User: The target is a DUF1858 domain-containing protein from an unclassified Hydrogenobaculum: MNAVRISMDMTLVELFSVVPESRNLLMNYGLNKLIEEDVLDVLGDKLSVHGLFKISCVPEEEKYEVWNKIVSLTS

The starting design is a nanobody: QVQLQESGGGLVQAGGSLRLSCKASGIILSDYVMTWYRQAPGKERELVALILGSGITYTVDSVKGRFTISRDNVQNTVYLEMNNLKPEDTAVYYCNARLPRTLRSYWGQGTQVTVSS

This is the structural model for those sequences.
Amino acid sequence: MNAVRISMDMTLVELFSVVPESRNLLMNYGLNKLIEEDVLDVLGDKLSVHGLFKISCVPEEEKYEVWNKIVSLTS
Amino acid sequence: QVQLQESGGGLVQAGGSLRLSCKASGIILSDYVMTWYRQAPGKERELVALILGSGITYTVDSVKGRFTISRDNVQNTVYLEMNNLKPEDTAVYYCNARLPRTLRSYWGQGTQVTVSS
């Protein structure tokens, strides 16, 4: 049973605290660039998952595919 | 010998626009994370917008849709285009350059933006 609901409006830090494996799933959807440029400490508690997809120009279909994988980790 | 020089601040009426410039010397902008911060009297310095070396940009929610950060690598200058300015945007605006994977950063002297109601 999923004890905590998640949404794309959560910040990256909030999501990682609840679903640690989501970090790996988001790596190819913009997160690697934030890590490479060493800005996760500045943005991680401000940028939402939705925001990450937007600034990384993730197509709508891929957005749903990766999010559904993340949601499946909560069950 | 890294120098960052902000310009473009001033007094503007609410609803108005300003463009801030941060001219850099001694660095190649595409190697740095360039950031605009601001500090209002009695408050801590806060993030406004940044542009990654790769060109990805981010703006904080409070200025989203109103402020745009950009970079001109030929002129070695970072800009902050500020539209629909509000009195709460009144602050000293600072440019920062940070080289990824180091803790070394460089600051400009700041430029005052004052928005009258």
């Amino acid at each position: 049973m999923n004890a905590v609901r998640i949404s794309m409006d959560m910040t990256l830090v909030e999501l990682f605290s609840v679903v640690p494996e989501s970090r790996n799933l988001l790596m190819n959807y913009g997160l690697n660039k934030l890590i490479e440029e060493d800005v996760l400490d500045v943005l991680g508690d401000k940028l939402s998952v939705h925001g990450l997809f937007k600034i990384s120009c993730v197509p709508e279909e891929e957005k749903y595919e990766v999010w559904n994988k993340i949601v499946s980790l909560t069950s | 010998q890294v120098q960052l020089q902000e310009s473009g601040g001033g007094l503007v009426q609410a609803g108005g626009s300003l463009r801030l410039s941060c001219k850099a010397s001694g660095i190649i902008l595409s190697d740095y994370v360039m950031t605009w911060y601001r500090q209002a009297p009695g408050k801590e310095r806060e993030l406004v917008a940044l542009i990654l070396g790769s060109g990805i940009t981010y703006t904080v929610d409070s200025v989203k849709g109103r402020f745009t950060i950009s970079r001109d690598n030929v002129q070695n200058t970072v800009y902050l285009e500020m539209n629909n300015l509000k009195p709460e945007d009144t602050a000293v605006y600072y440019c920062n350059a940070r080289l990824p994977r180091t803790l070394r950063s460089y600051w400009g002297q700041g430029t005052q933006v004052t928005v009258s109601s």

How does it sit on the target?

Model: All structures and outcomes here are computed predictions, not measurements. Numbering is sequential along each chain, with no antibody scheme.

The binder's V33, L47, L50, L52, I56 and Y58 cover a largely nonpolar patch around target V39, V42, L43, L47 and I55. Beside it lies an acidic stretch, where binder G53 and S54 hydrogen-bond to target E37 and binder P100 rests against it. Binder R98 bonds to the backbone of target D38 and forms a salt bridge with D41.

User: Does L52M weaken or strengthen the binder's grip?

Model: It strengthens the predicted grip. Leucine at this CDR2 position touches target E37 and V39, while methionine also reaches K33 and L34. Its longer, flexible side chain probably follows the helix surface more closely. This design becomes the parent sequence, on which further edits are made.

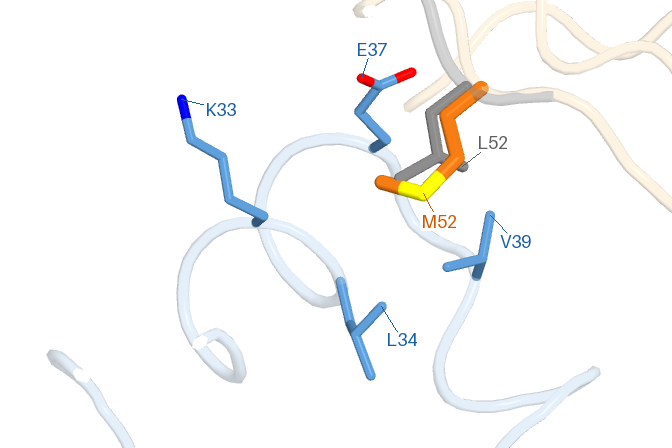
L52M beside target K33, L34, E37 and V39, with the old side chain gray, the new one orange and target residues blue. Throughout, dashed lines are the polar contacts of just the one model drawn; only those that persist from model to model count as bonds in the text.

User: Is M52H a gain or a loss for binding?

Model: A large predicted loss. Methionine lies against target K33, L34, E37 and V39, but with histidine the binder cannot be placed reliably. A rigid, polar ring may be a poor substitute for a pliable nonpolar chain.

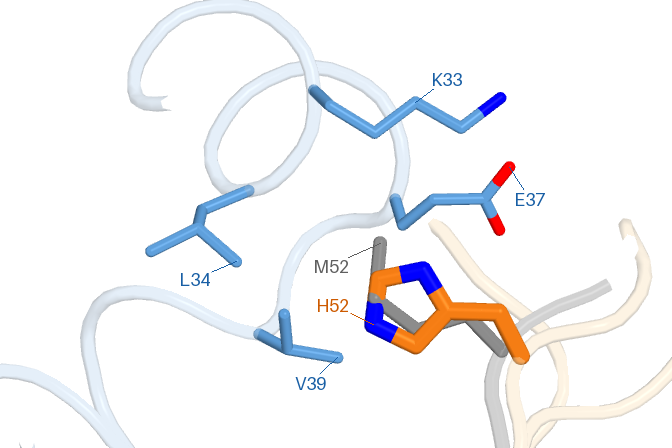
M52H with target K33, L34, E37 and V39.

User: Compared with the parent sequence, does R98N with P100Q improve binding?

Model: No, predicted binding declines sharply. In the parent's CDR3, R98 engages target D38 and D41, and P100 leans on target E37. The new design has no dependable binding arrangement. Losing the positive charge or proline's stiffness could each matter, but the pair does not separate them.

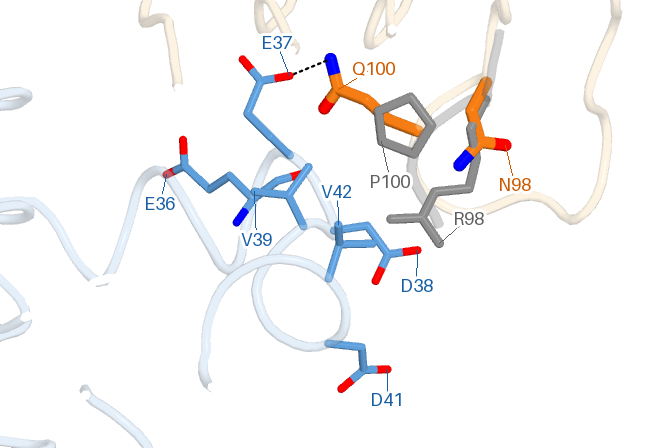
R98N and P100Q near target E37, D38 and D41.

User: Would the binder bind better or worse after V33T and R98K?

Model: Much worse, by prediction. Binder V33, in CDR1, touches target V39, and threonine puts a hydroxyl at that nonpolar contact. Lysine keeps arginine's charge near target D38 and D41 but has fewer ways to hydrogen-bond. The new contacts are uncertain, and neither edit can be blamed alone.

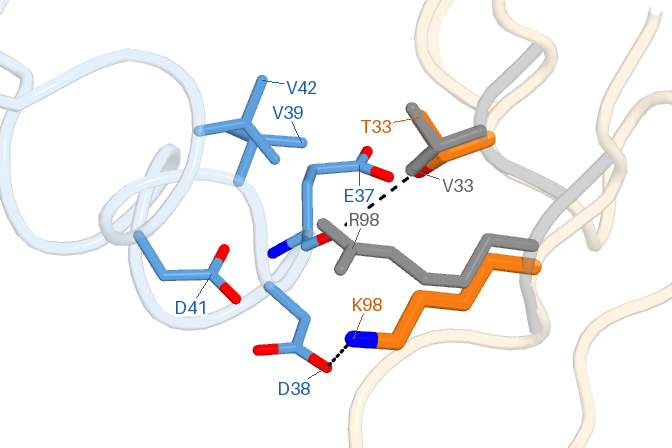
V33T and R98K near target D38, V39 and D41.

User: Does S54P with R101D improve or worsen binding?

Model: It greatly worsens modelled binding, leaving no trustworthy placement. In the parent, S54 hydrogen-bonds to target E37, and the backbone of R101 bonds to target D38. Proline lacks serine's hydroxyl and backbone NH, while aspartate brings negative charge toward an acidic surface. Either could be responsible.

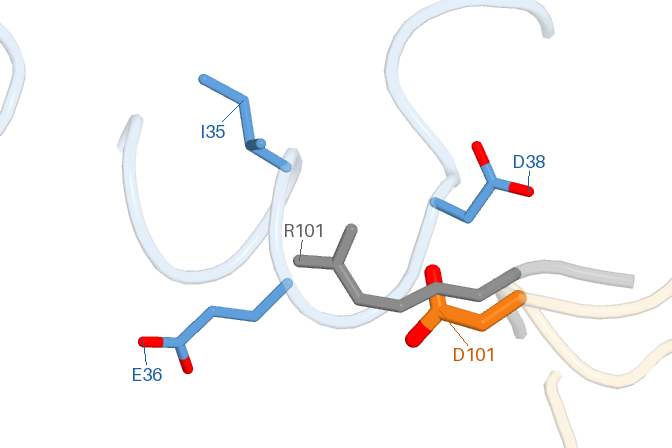
R101D laid onto the earlier design's pose, beside target I35, E36 and D38.

User: Is the M52Y design a stronger or weaker binder than the parent sequence?

Model: It is predicted to be far weaker. Methionine's fit along target K33, L34, E37 and V39 gives way to an unresolved interface. Taken with the histidine result, this suggests that binder position 52 has trouble accommodating a ring.

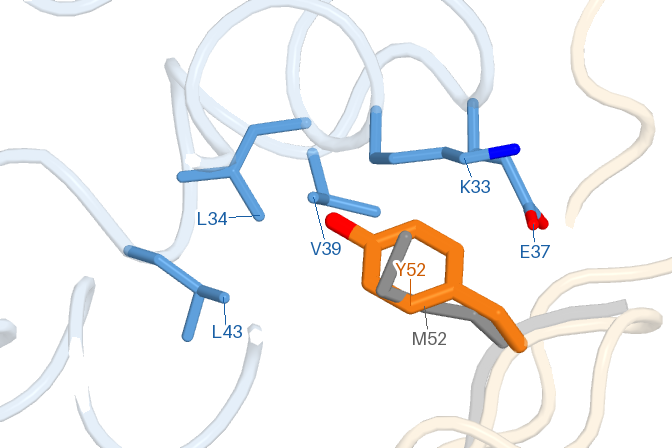
M52Y laid onto the earlier design's pose, with target K33, L34, E37, V39 and L43.

User: Does I56Y loosen or tighten the grip?

Model: It loosens the predicted grip. Both side chains at this CDR2 position touch target K33 and I55, and binder K64 no longer sits near the like charge of target K54, which should help if anything. The contacts do not explain the decline.

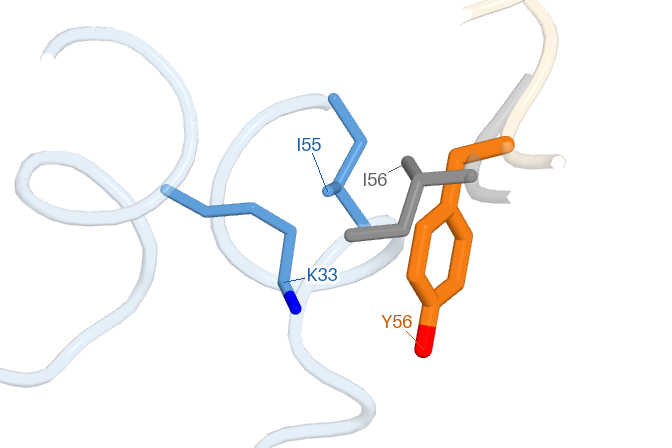
I56Y beside target K33 and I55.

User: Does L50Y count as a gain or a loss?

Model: A heavy computed loss. Binder L50, in CDR2, meets target L43 within the nonpolar patch, and the tyrosine design finds no convincing fit. The larger ring may crowd the interface or bury its hydroxyl without a partner.

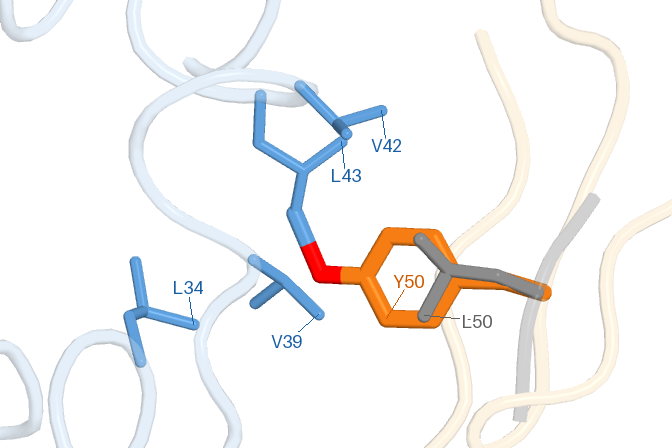
L50Y with target L34, V39, V42 and L43.

User: Does G53S improve on the parent sequence?

Model: No, predicted binding is on a par. Serine keeps glycine's backbone hydrogen bond to target E37 and adds one from its side chain, while binder L50 gains contact with target V39. The new bond may only replace one made with water. The parent keeps G53.

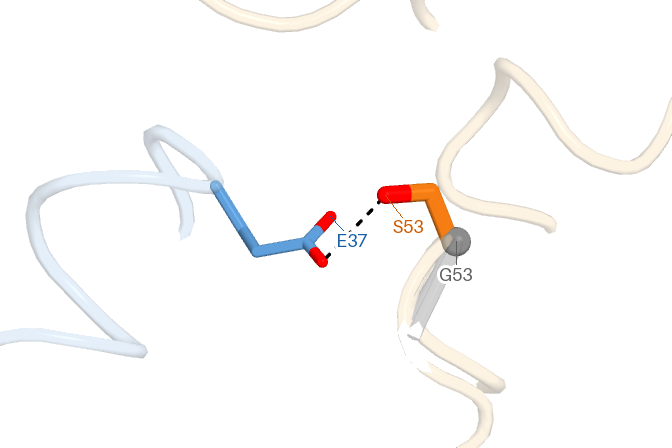
G53S beside target E37.

User: Would binding be better or worse after M52V and Y58K?

Model: It is expected to be far worse, with no clear docking position. Valine is probably too short to reproduce methionine's reach to target K33 and L34. Lysine puts a charge where binder Y58 covers target L43 and L47. Both CDR2 edits could erode the nonpolar contact.

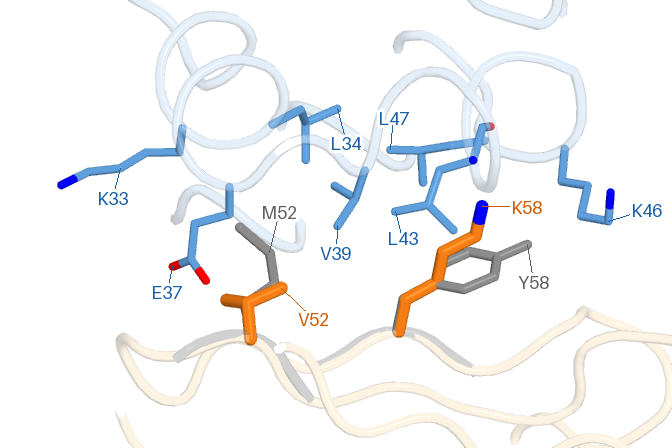
M52V and Y58K laid onto the earlier design's pose, near target K33, L34, L43 and L47.

User: Does Y58T improve or worsen binding?

Model: It worsens predicted binding. Tyrosine spans target L43 and L47, whereas threonine retains only L43. Binder M52 also loses target K33, although binder L50 picks up target V39. The small side chain seems to cover too little of the patch.

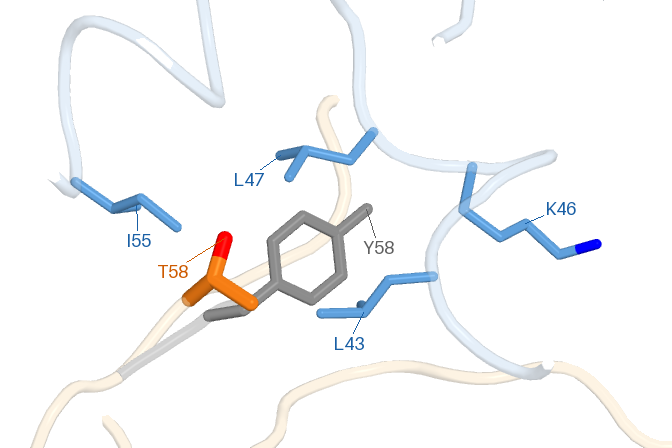
Y58T with target L43, K46, L47 and I55.

User: Which describes L50Y with M52Y, a stronger binder or a weaker one?

Model: A much weaker one in the prediction. The parent's L50 touches target L43 and its M52 lies by target L34 and V39, but the double tyrosine design has no reliable fit. Each edit is already damaging alone, and neither rescues the other.

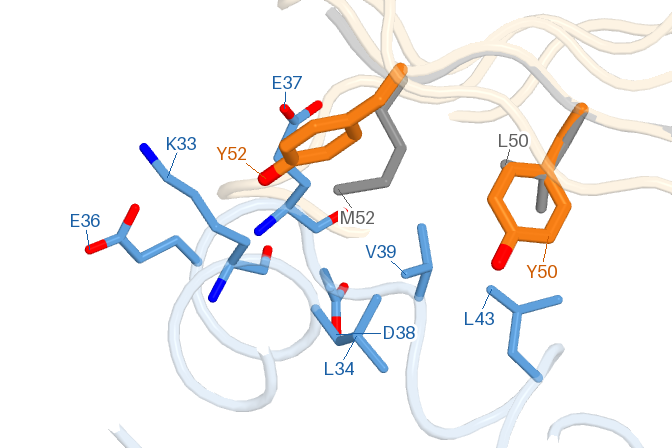
L50Y and M52Y laid onto the earlier design's pose, near target L34, E37, V39 and L43.

User: Does Y58F with R101H weaken or strengthen the grip?

Model: It strengthens the modelled grip. Phenylalanine drops the hydroxyl, keeps the ring against target L43 and L47, and adds contact with K46. In CDR3, histidine preserves the backbone bond to target D38, nestles against that residue and hydrogen-bonds to the backbone of target E36. Either edit may supply the benefit, and both enter the parent sequence alongside M52.

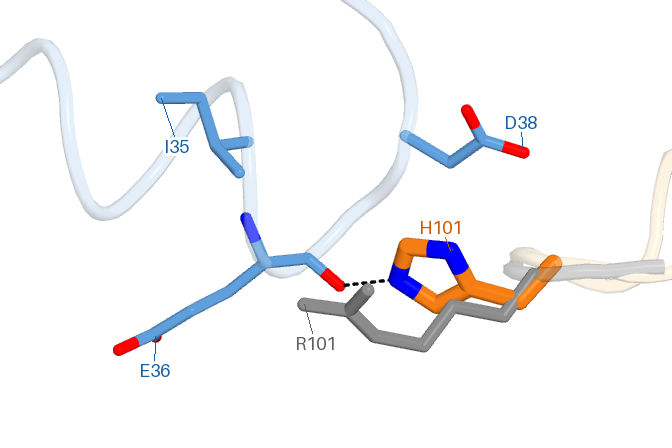
R101H beside target I35, E36 and D38.

User: Is L50R with F58M a gain or a loss?

Model: A large predicted loss, with the binder's position left uncertain. Binder L50 and F58 both rest on target L43, and the ring also covers target K46 and L47. Burying arginine's charge there is plausibly costly, though removing the ring may contribute too.

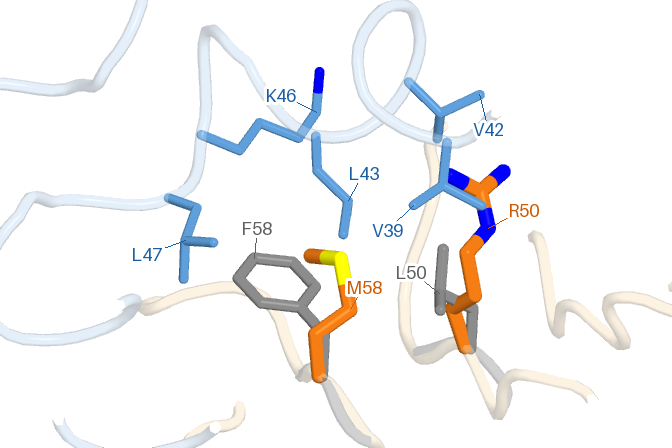
L50R and F58M laid onto the earlier design's pose, near target V39, L43, K46 and L47.

User: Against the parent sequence, does T57N with F58I improve binding?

Model: No, computed binding declines. Binder position 57 only grazes target I55 with either side chain. Isoleucine at 58 keeps target L43 and gains I55 but gives up K46 and L47. That points toward the missing ring, although the edits are not tested separately.

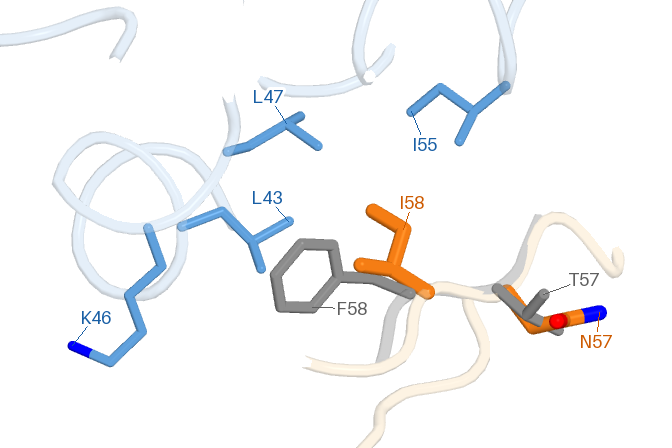
T57N and F58I with target L43, K46, L47 and I55.

User: Would the binder do better or worse after H101E?

Model: Worse, according to the prediction. Histidine's hydrogen bonds with target E36 and D38 give way to glancing contact, and binder I56 loses target K33. The acidic stretch probably repels glutamate.

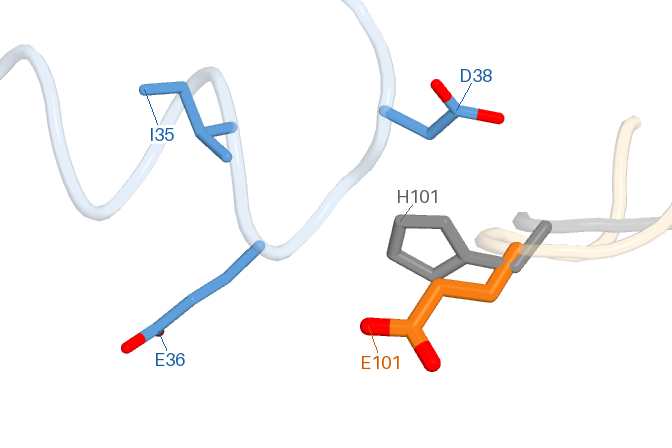
H101E beside target I35, E36 and D38.

User: Does G53R with R98K improve or worsen binding?

Model: It improves predicted binding. Arginine at 53 keeps the backbone bond to target E37, lies against it, forms a salt bridge with it and bonds to the backbone of target E36. Lysine at 98 retains the salt bridge to target D38 that arginine makes in this parent, but loses D41 and the bond to D38's backbone. Target E37 also gains contact with binder V33 and loses its bond to the side chain of binder S54.

The contacts suggest R53 as the source of the gain, but no design isolates it. Both edits join the parent sequence.

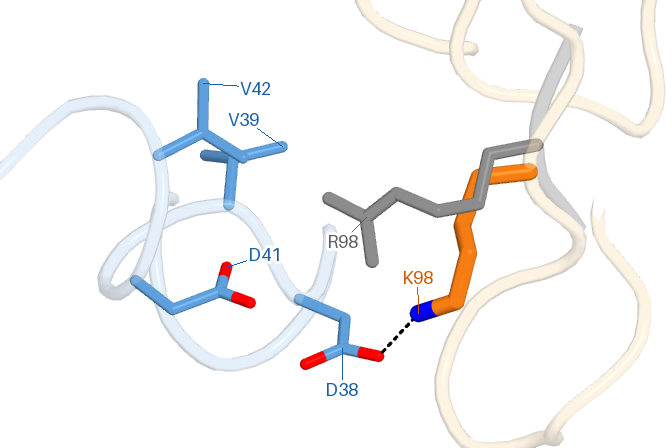
R98K with target D38, V39, D41 and V42.

User: Does S54T with F58R make a stronger or weaker binder?

Model: A far weaker one by prediction, with no credible placement. Threonine adds a branch where binder S54's backbone bonds to target E37. Arginine replaces the ring over target L43, K46 and L47, putting a positive charge beside leucines and a lysine. That looks the likelier problem, but both may contribute.

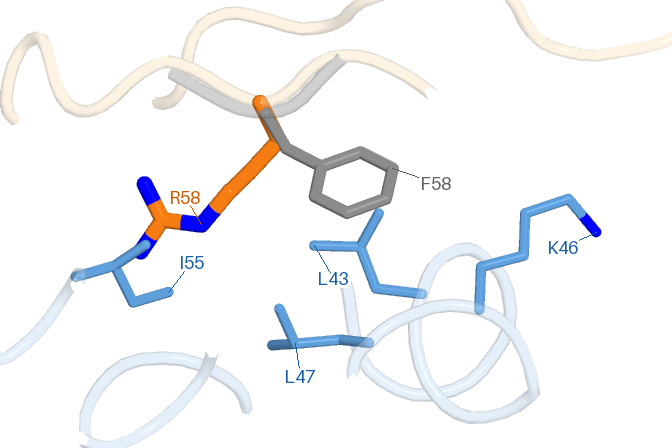
F58R laid onto the earlier design's pose, with target L43, K46, L47 and I55.

User: Do V33Y and K98Y weaken or strengthen the grip?

Model: They weaken the predicted grip. Tyrosine at 33 keeps target V39 and trades E37 for V42. Tyrosine at 98 merely brushes target D38, so the salt bridge disappears. Binder R53 and P100 stop pressing against target E37, and binder H101 loses a bond to the backbone of target I35, though binder S54 regains its side-chain bond to E37. Together, the edits seem to loosen the hold on the acidic stretch.

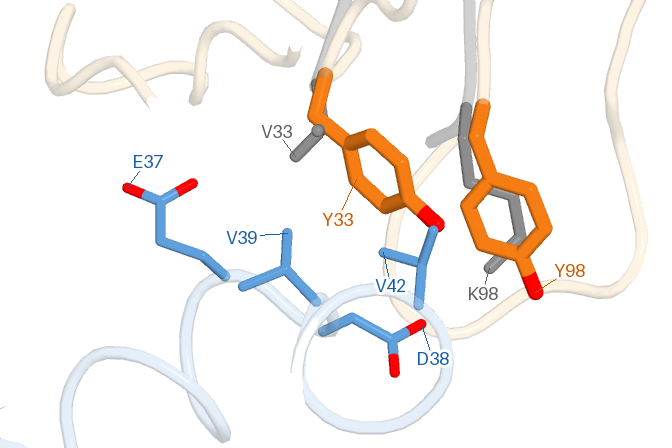
V33Y and K98Y near target E37, D38, V39 and V42.

User: Which design is best overall, and what does this target want from a binder?

Model: The best carries L52M, G53R, Y58F, R98K and R101H. It has a confidently modelled interface and is predicted to bind far better than the start.

Its sequence is: QVQLQESGGGLVQAGGSLRLSCKASGIILSDYVMTWYRQAPGKERELVALIMRSGITFTVDSVKGRFTISRDNVQNTVYLEMNNLKPEDTAVYYCNAKLPHTLRSYWGQGTQVTVSS

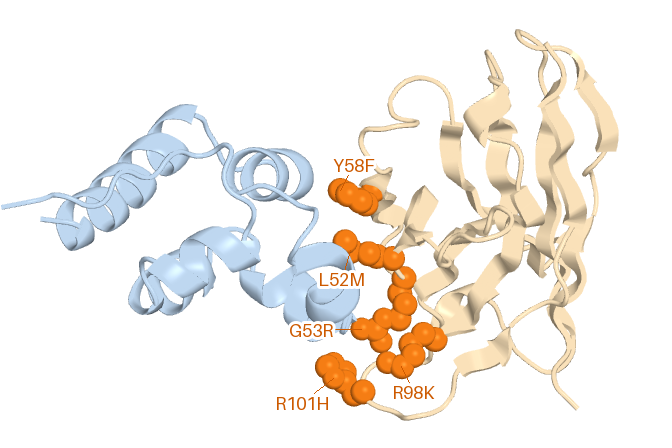
The final complex, with the target pale blue, the binder pale orange and side chains that differ from the start as orange spheres.

The predictions favor closely fitting nonpolar side chains over target V39, L43, L47 and I55. In the binder, that means valine at 33, leucine at 50, isoleucine at 56 and an aromatic ring at 58, where the best design has phenylalanine. Flexible methionine is preferred at 52, although in the final complex it rests only against target E37.

Along target E36, E37 and D38, they favor positive charge and hydrogen bonding, supplied by binder R53, K98 and H101, with S54 and P100 retained. Those three substitutions come from paired edits, so their individual worth is uncertain. R98K appears in both a large loss and a gain.

The predictions disfavor tyrosine at binder positions 50, 52 and 56, histidine at 52, a small side chain at 58 and an acid at 101. Designs that put charge into the nonpolar patch or remove it from position 98 also fare poorly, though always with another edit present.